# Fitting a nanobody to a DUF2314 protein

The nanobody covers a surface where hydrophobic helical faces meet a tryptophan-bearing strand and a polar loop. This surface belongs to a DUF2314 domain-containing protein from Sphingomonadales, possibly one domain of it. All structures and binding changes here are computational predictions, unconfirmed by measurement.

Target: MKRAHLALAFALALTALPLSAAPQDTRQRDDIAPLSIDKDDRAMNAARAEARRTLPAFLALLANPPEGTGGYAIKFPLEGWEHIWVNELEIDGKVIVGQLANYPEQDGYEIGQSVRVPISQITDWGYRSAKGVMQGHFTTRVLLTRIAPADAAQIRDDMGWSE

Starting nanobody: EVQLVESGGGLVQTGDSLRLSCAASGSLFRLSTMAWFRQAPGKQRELVARVSSSGVTKYADFAKVRFTISRDTAKQTVYLQMSSLRPEDTAVYYCAVEFDPLEYWGQGTQVTVSS

Predicted starting complex, target first:
């Protein structure tokens, strides 16, 4: 069995591949246990709270990035429900301008599309330190507790979160 | 551990159909967008199709008529059904899984379409 190749988020793979008018396909179903839904998810709520508490420090770094850092990203609920990452960040007052960094599920949105995110809506953040260690990603850390330990261990190592 | 295993490539003739498979390890499958990319000799790697963790599909322009991406949740496998193959479809086809901000790639499977 072959090992997956890792591409780091430097992948300015902001290759804005245009999404074409593709055939609609609908939901997957039920034979995979669903992940927890947000309202009653205490661990995710705690992670979002920690991200919000620490957000001013992140924004200060974003405004004056230390040498060797990169991969600055934020997460917010697109249209109030789809929690999605945004990169290529620029601060514009109380709004962050950036590009969708995930493939959106919602119609009318595309990866690489420019978005304006009110700072009050940010639910997570991340950046890579000069040593290559991913900082923040509080909700990602919670998600890693919900997958197979071997998968989680590999992802933690790739993030620089070795124990 | 995160592993991707592609299969189903080979040598076929113009007009044939071929189904590529990508088996993804474990629980990561249900959290992740799965994609197929291809790279022809001397060209840049390009997106073919993707399917989100909730089953939403999207296609590159060249693929939207002749190719279909699907996922089988029971087998944790993503397929690329390719129809009406042409010599210009000759490429190495790669499966990718995205667990933001990371991407994991398989080693690829060769598809060769002869005239």
């Amino acid at each position: 069995m072959k090992r997956a190749h890792l591409a780091l988020a430097f992948a300015l793979a902001l290759t804005a591949l245009p999404l074409s008018a593709a055939p609609q396909d609908t939901r997957q179903r039920d034979d995979i246990a669903p992940l927890s839904i947000d309202k009653d998810d205490r661990a995710m709520n705690a992670a979002r709270a920690e991200a919000r508490r620490t957000l001013p420090a992140f924004l200060a770094l974003l405004a004056n990035p230390p040498e060797g850092t990169g991969g600055y990203a934020i997460k917010f609920p697109l249209e109030g429900w789809e929690h999605i990452w945004v990169n290529e960040l620029e601060i514009d007052g109380k709004v962050i301008v950036g590009q969708l960094a995930n493939y959106p599920e919602q119609d009318g949105y595309e990866i690489g599309q420019s978005v304006r995110v009110p700072i009050s809506q940010i639910t997570d953040w991340g950046y890579r330190s000069a040593k290559g260690v991913m900082q923040g990603h509080f909700t990602t850390r919670v998600l890693l507790t919900r997958i197979a330990p071997a998968d989680a261990a590999q992802i933690r190592d790739d993030m620089g979160w070795s124990e | 551990e995160v592993q991707l295993v592609e299969s189903g490539g080979g040598l076929v003739q113009t007009g044939d159909s071929l189904r590529l498979s990508c088996a993804a390890s474990g629980s990561l499958f249900r959290l992740s967008t799965m994609a197929w990319f291809r790279q022809a000799p001397g060209k840049q790697r390009e997106l073919v199709a993707r399917v989100s963790s909730s089953g939403v599909t999207k296609y590159a322009d060249f693929a939207k008529v002749r190719f279909t991406i699907s996922r089988d949740t029971a087998k944790q496998t993503v397929y690329l059904q390719m129809s009406s193959l042409r010599p210009e479809d000759t490429a190495v086809y790669y499966c990718a899984v995205e667990f933001d901000p990371l991407e994991y790639w398989g080693q690829g499977t060769q598809v060769t379409v002869s005239s």

Numbering is sequential along each chain. Mutations are always in the binder, and each trial modifies the template, the best design so far.

## Trial 1

Q: How do R50M (CDR2) and F99M (CDR3) fare?

A: The pair underperforms in silico. Binder Arg50 originally lies against target Tyr103, and binder Phe99 against target Leu144 and Ile155. With both methionines, no reliable binding position emerges.

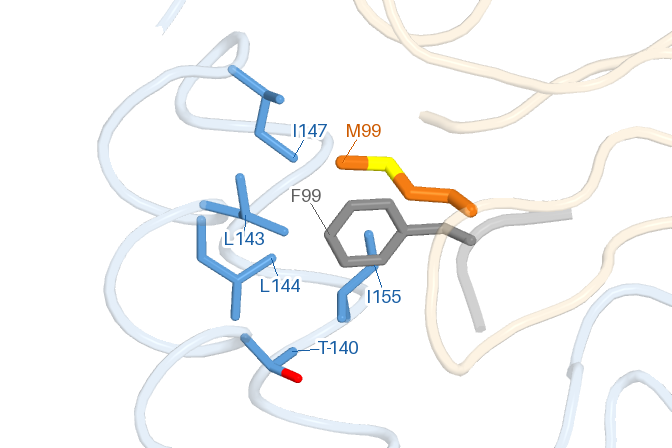
F99M near target Leu144 and Ile155, with the old side chain gray, the new orange and target residues blue. Each close-up shows one of several predicted models, with close polar atoms joined by dashes; the text follows the consensus of the predictions, so the two can differ.

## Trial 2

Q: What if R50M accompanies T33S in CDR1?

A: This is predicted to be harmless, without gain, so the template stays. Binder Met50 still meets target Tyr103, and position 33 has no lasting contact either way. That implicates F99M in trial 1.

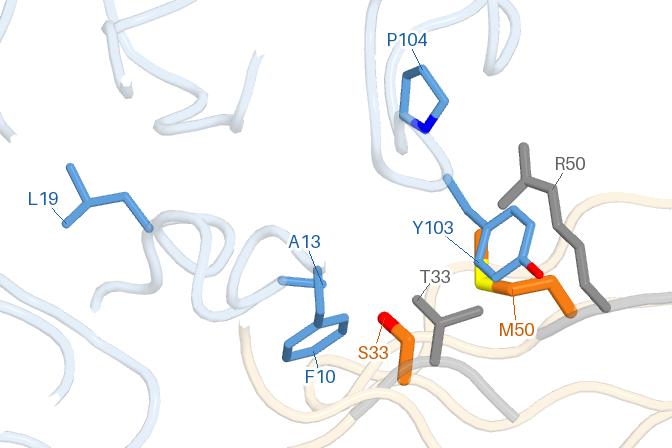
R50M and T33S near target Tyr103 and Pro104.

## Trial 3

Q: What do R30V (CDR1) and K58L (CDR2) do?

A: Predicted affinity decreases. Binder Arg30 and Lys58 normally hydrogen-bond to the backbone of target Arg146 and Tyr109, respectively. Hydrocarbon side chains cannot, which may explain the variant's uncertain placement.

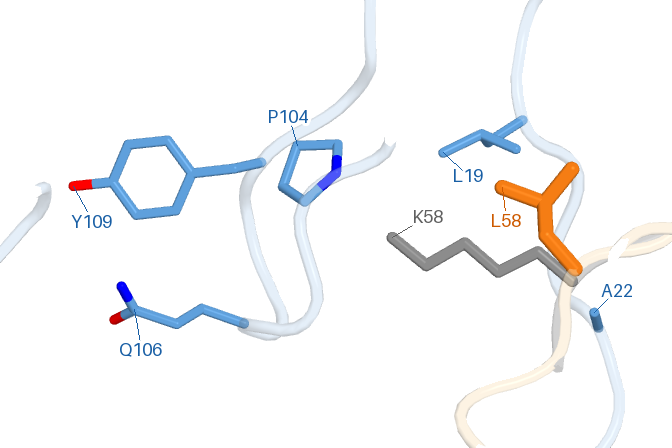
K58L, laid onto the earlier pose, near target Gln106 and Tyr109.

## Trial 4

Q: How about G55S (CDR2) with E103L (CDR3)?

A: The variant scores level with the template, which stays. Binder Glu103 only grazes target Leu6, and neither replacement makes steady contact. The binder shifts, and its Glu98 gains a hydrogen bond to target Asn102.

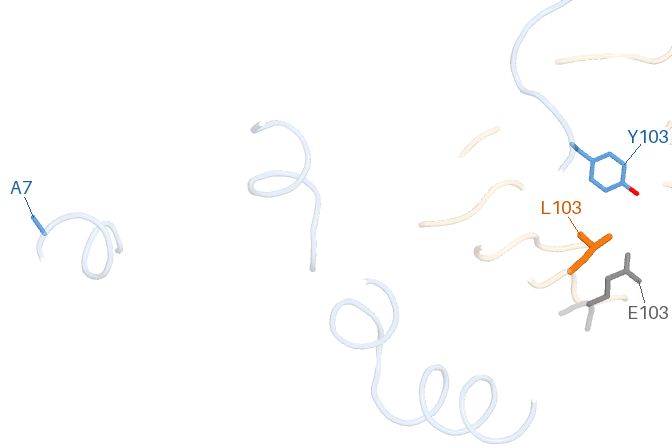
E103L near target Ala7 and Tyr103.

## Trial 5

Q: What follows from V56D and Y59R in CDR2?

A: They are predicted to be harmful. Binder Val56 rests against target Glu105, where an aspartate would plausibly be repelled, while binder Tyr59 has no stable partner. The variant cannot be placed reliably.

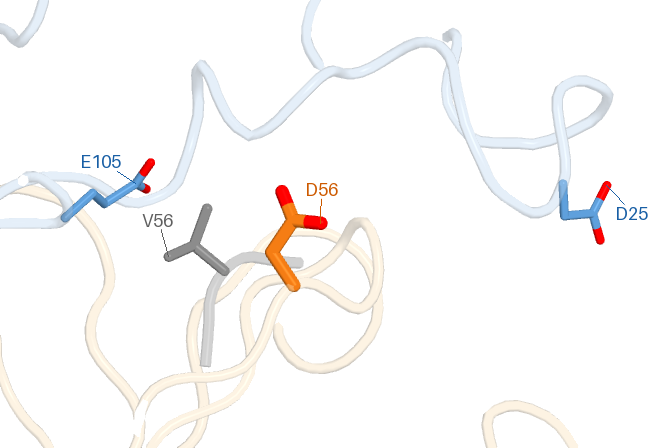
V56D near target Asp25 and Glu105.

## Trial 6

Q: How do F29H (CDR1) and F99Y compare?

A: They score far below the template, and the binding position becomes uncertain. Tyrosine may force a hydroxyl against target Leu144 and Ile155. Binder Phe29 makes no steady target contact but could support its own loop.

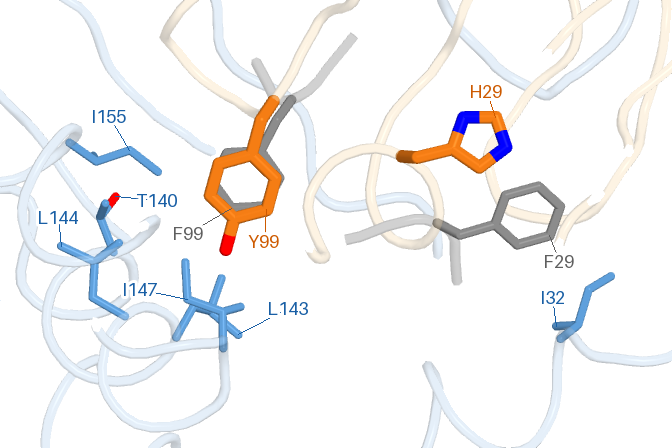
F99Y and F29H near target Ile32, Leu144 and Ile155.

## Trial 7

Q: What about Y59K (CDR2) with L102M (CDR3)?

A: Predicted affinity is essentially unchanged, and the template stays. In a shifted pose, binder Met102 keeps leucine's contact with target Met159 and also reaches Asp158. Binder Lys59 finds no partner; this tolerance of positive charge points toward V56D in trial 5.

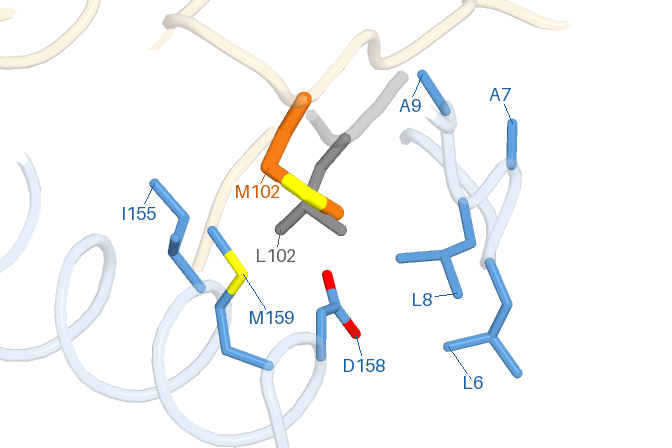
L102M near target Asp158 and Met159.

## Trial 8

Q: What happens with G26F (CDR1) and K58F?

A: The design underperforms in silico, with no dependable pose. Binder Gly26 just brushes target Asp151, so a ring might crowd that spot. Binder Phe58 cannot make lysine's bond to the target Tyr109 backbone. Either could matter.

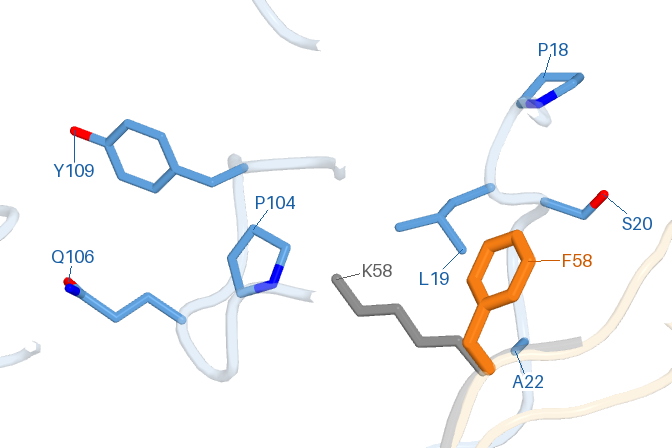
K58F, laid onto the earlier pose, near target Pro104, Gln106 and Tyr109.

## Trial 9

Q: How do S54R (CDR2) and E98Y (CDR3) fare?

A: Predicted affinity increases, making this the new template. Binder Ser54 only skims the target, whereas Arg54 reaches target Trp81 and forms a salt bridge with Glu105. Binder Tyr98 keeps the contact with target Tyr103. The pose shifts, pairing binder Lys58 with target Asp107. Charge complementarity probably helps, though neither mutation is isolated.

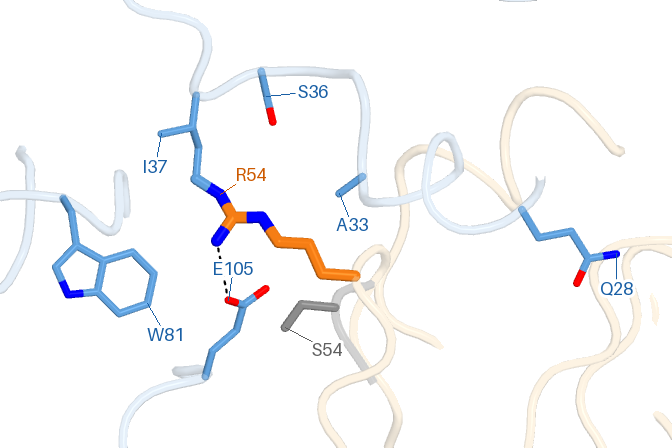
S54R near target Trp81 and Glu105.

## Trial 10

Q: What do R50G and L102F do?

A: Predicted affinity decreases sharply, and no trustworthy pose emerges. Glycine removes the side chain that covers target Tyr103 and bonds to the Pro104 backbone, possibly leaving a gap. Binder Leu102, against target Ile155, Asp158 and Met159, changes too, so the cause is unresolved.

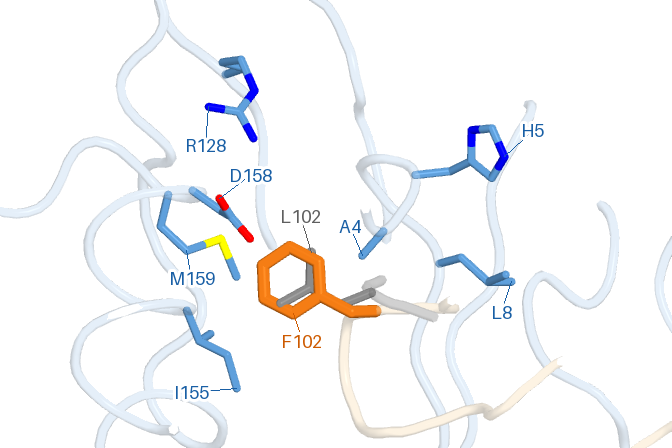
L102F near target Ile155, Asp158 and Met159.

## Trial 11

Q: How about S52H (CDR2) with F99L?

A: The pair is predicted to be very harmful, leaving placement uncertain. Binder Ser52 hydrogen-bonds to target Glu105, where histidine may be too bulky. Leucine may underfill the space binder Phe99 occupies against target Thr140, Leu144 and Ile155.

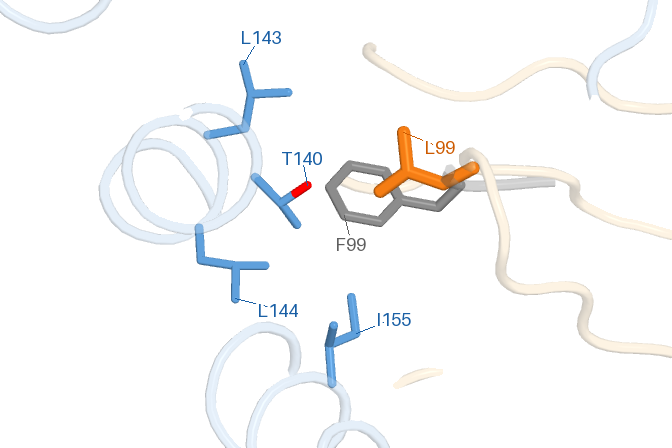
F99L, laid onto the earlier pose, near target Thr140, Leu144 and Ile155.

## Trial 12

Q: What follows from V56A and Y104R (CDR3)?

A: The variant scores far below the template and settles into no reliable position. Alanine offers target Glu105 less surface than valine. Binder Tyr104 hydrogen-bonds to target Asp158, and although arginine could pair with that acid, nothing suggests it compensates.

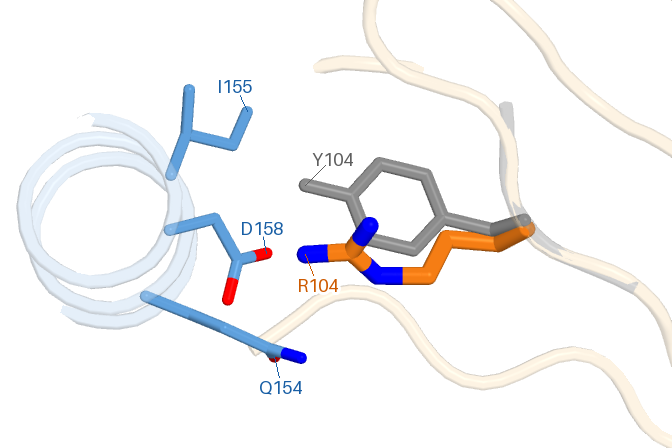
Y104R, laid onto the earlier pose, near target Ile155 and Asp158.

## Trial 13

Q: What happens with G55E and D100Q (CDR3)?

A: Predicted affinity holds about steady, and the template stays. Binder Gln100 still touches target Trp85 but lacks aspartate's bond to Asn102; position 55 remains unengaged. As the pose shifts, binder Pro101 leaves target His137, perhaps offset by new CDR1 contacts with target Asp151 and Ile155.

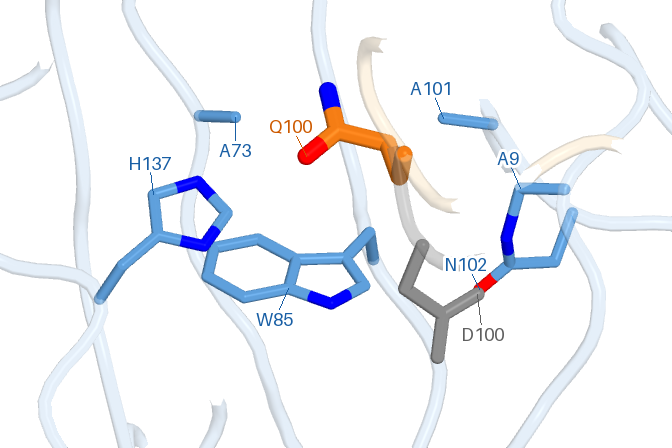
D100Q near target Trp85, Asn102 and His137.

## Trial 14

Q: How do Y98Q and P101V in CDR3 compare?

A: They greatly outperform the template in silico and replace it. Binder Tyr98 simply leans on target Tyr103, whereas Gln98 also hydrogen-bonds to target Asn102 and the Ala101 and Tyr103 backbone. Binder Val101 keeps proline's contact with target His137 and trades Met159 for Trp85.

The pose shifts, bringing binder Thr33 onto target Tyr103 but breaking the bond from binder Tyr104 to target Asp158 and the salt bridge to Asp107. Glutamine's amide plausibly suits the loop's polar groups, and removing proline may let CDR3 settle, but the contributions cannot be separated.

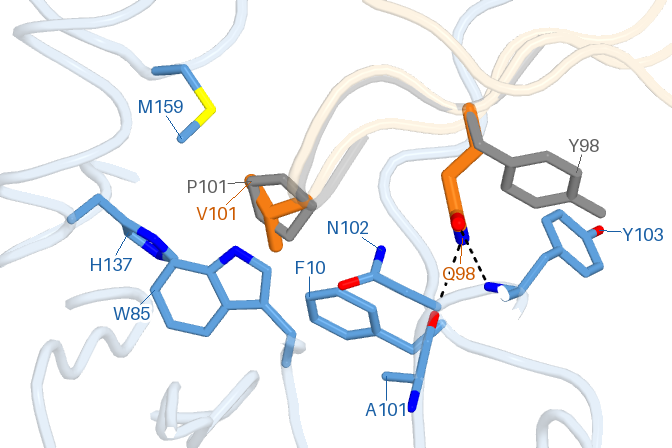
P101V and Y98Q near target Trp85, Asn102, Tyr103 and His137, with the old binder laid onto the new pose.

## Trial 15

Q: What about S27L (CDR1) with F99W?

A: The pair scores below the template. Binder Leu27 touches target Asp151 but loses serine's hydrogen bond to it and contacts with Ile147 and Ala148. Binder Trp99 meets the same target residues as phenylalanine: Leu143, Leu144, Ile147 and Ile155. The lost bond may matter, as may the larger ring.

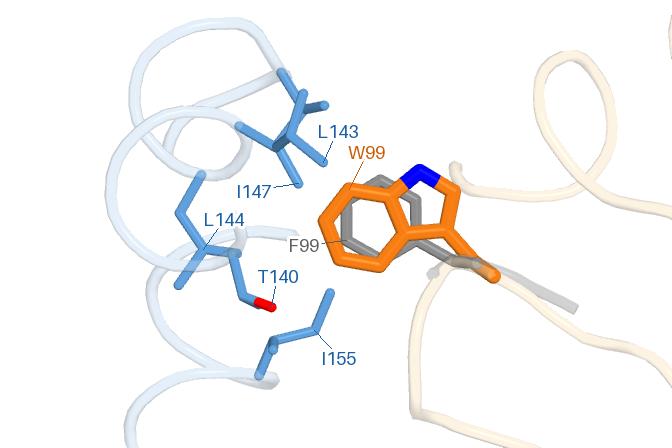
F99W near target Leu143, Leu144, Ile147 and Ile155.

## Trial 16

Q: What do R50F and L102F do?

A: They are predicted to be helpful and become the template. Binder Phe50 stays against target Tyr103, giving up arginine's links to Pro104 and Glu110. In the shifted pose, binder Ala35 also meets that tyrosine. Binder Phe102 keeps target Ile155 and exchanges Leu8 for Thr140 and Met159.

Rings plausibly suit both largely nonpolar patches. L102F's presence here casts suspicion on R50G in trial 10, although the templates differ.

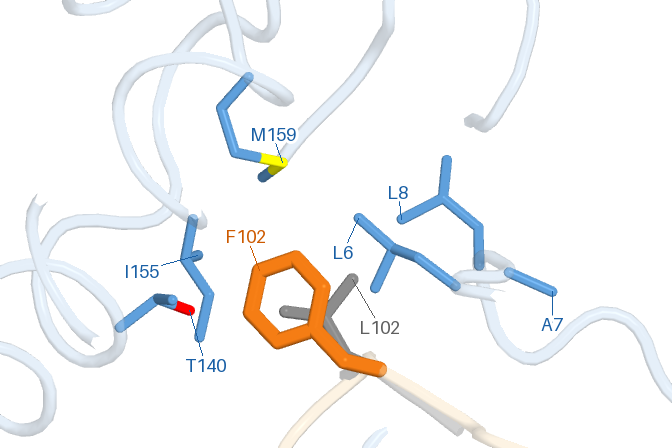
L102F near target Thr140, Ile155 and Met159.

## Trial 17

Q: How do L31S (CDR1) and V101G fare?

A: Predicted affinity decreases steeply. Binder Leu31 lies against target Arg146 and Val101 against target Trp85 and His137, but their small replacements only graze the surface. The pose shifts, and binder Arg30 loses its bond to the target Arg146 backbone. Lost packing is a likely cause.

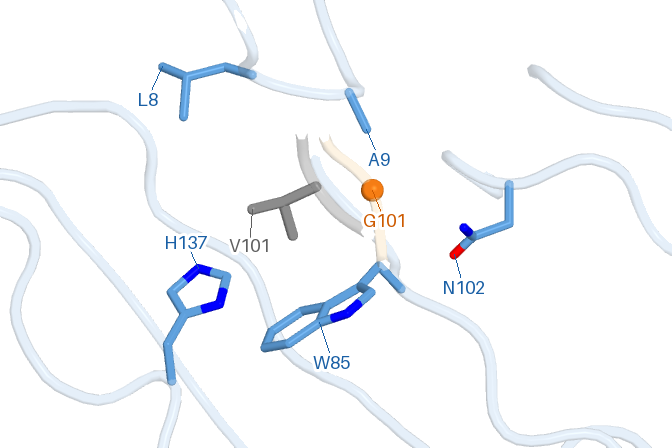
V101G near target Trp85, Asn102 and His137.

## What this target wants

The best design, from trial 16, scores far above the start and has a confidently modelled interface. It carries R50F, S54R, E98Q, P101V and L102F.

Final nanobody: EVQLVESGGGLVQTGDSLRLSCAASGSLFRLSTMAWFRQAPGKQRELVAFVSSRGVTKYADFAKVRFTISRDTAKQTVYLQMSSLRPEDTAVYYCAVQFDVFEYWGQGTQVTVSS

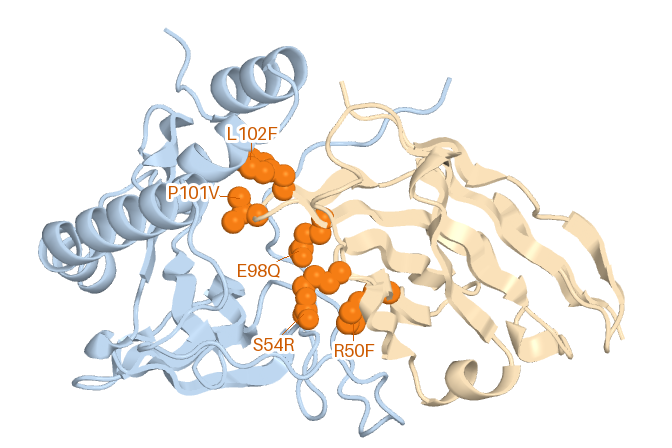
The final complex, with the target pale blue, the binder pale orange and side chains that differ from the start as orange spheres.

The predictions favor hydrophobic side chains against the target's helices: binder Phe99 at Leu143, Leu144, Ile147 and Ile155, and binder Phe102 at Ile155 and Met159. Binder Val101 covers target Trp85 and His137, while binder Phe50 covers target Tyr103.

Around these, they favor well-matched polar groups. Binder Gln98 bonds to the target loop at Asn102, binder Arg54 and Ser52 engage target Glu105, and binder Ser27 bonds to target Asp151. Binder Arg30 and Lys58 donate hydrogen bonds to target backbone, and binder Asp100 pairs with target Lys75, although glutamine is tolerated there in an earlier template. Binder positions 55 and 59 appear permissive.

Since mutations come in pairs, individual warnings are inferences. The predictions argue against replacing binder Phe99 or Lys58, putting an acid beside target Glu105, making binder position 27 nonpolar, or trimming binder positions 31, 50, 56 and 101 to very small side chains.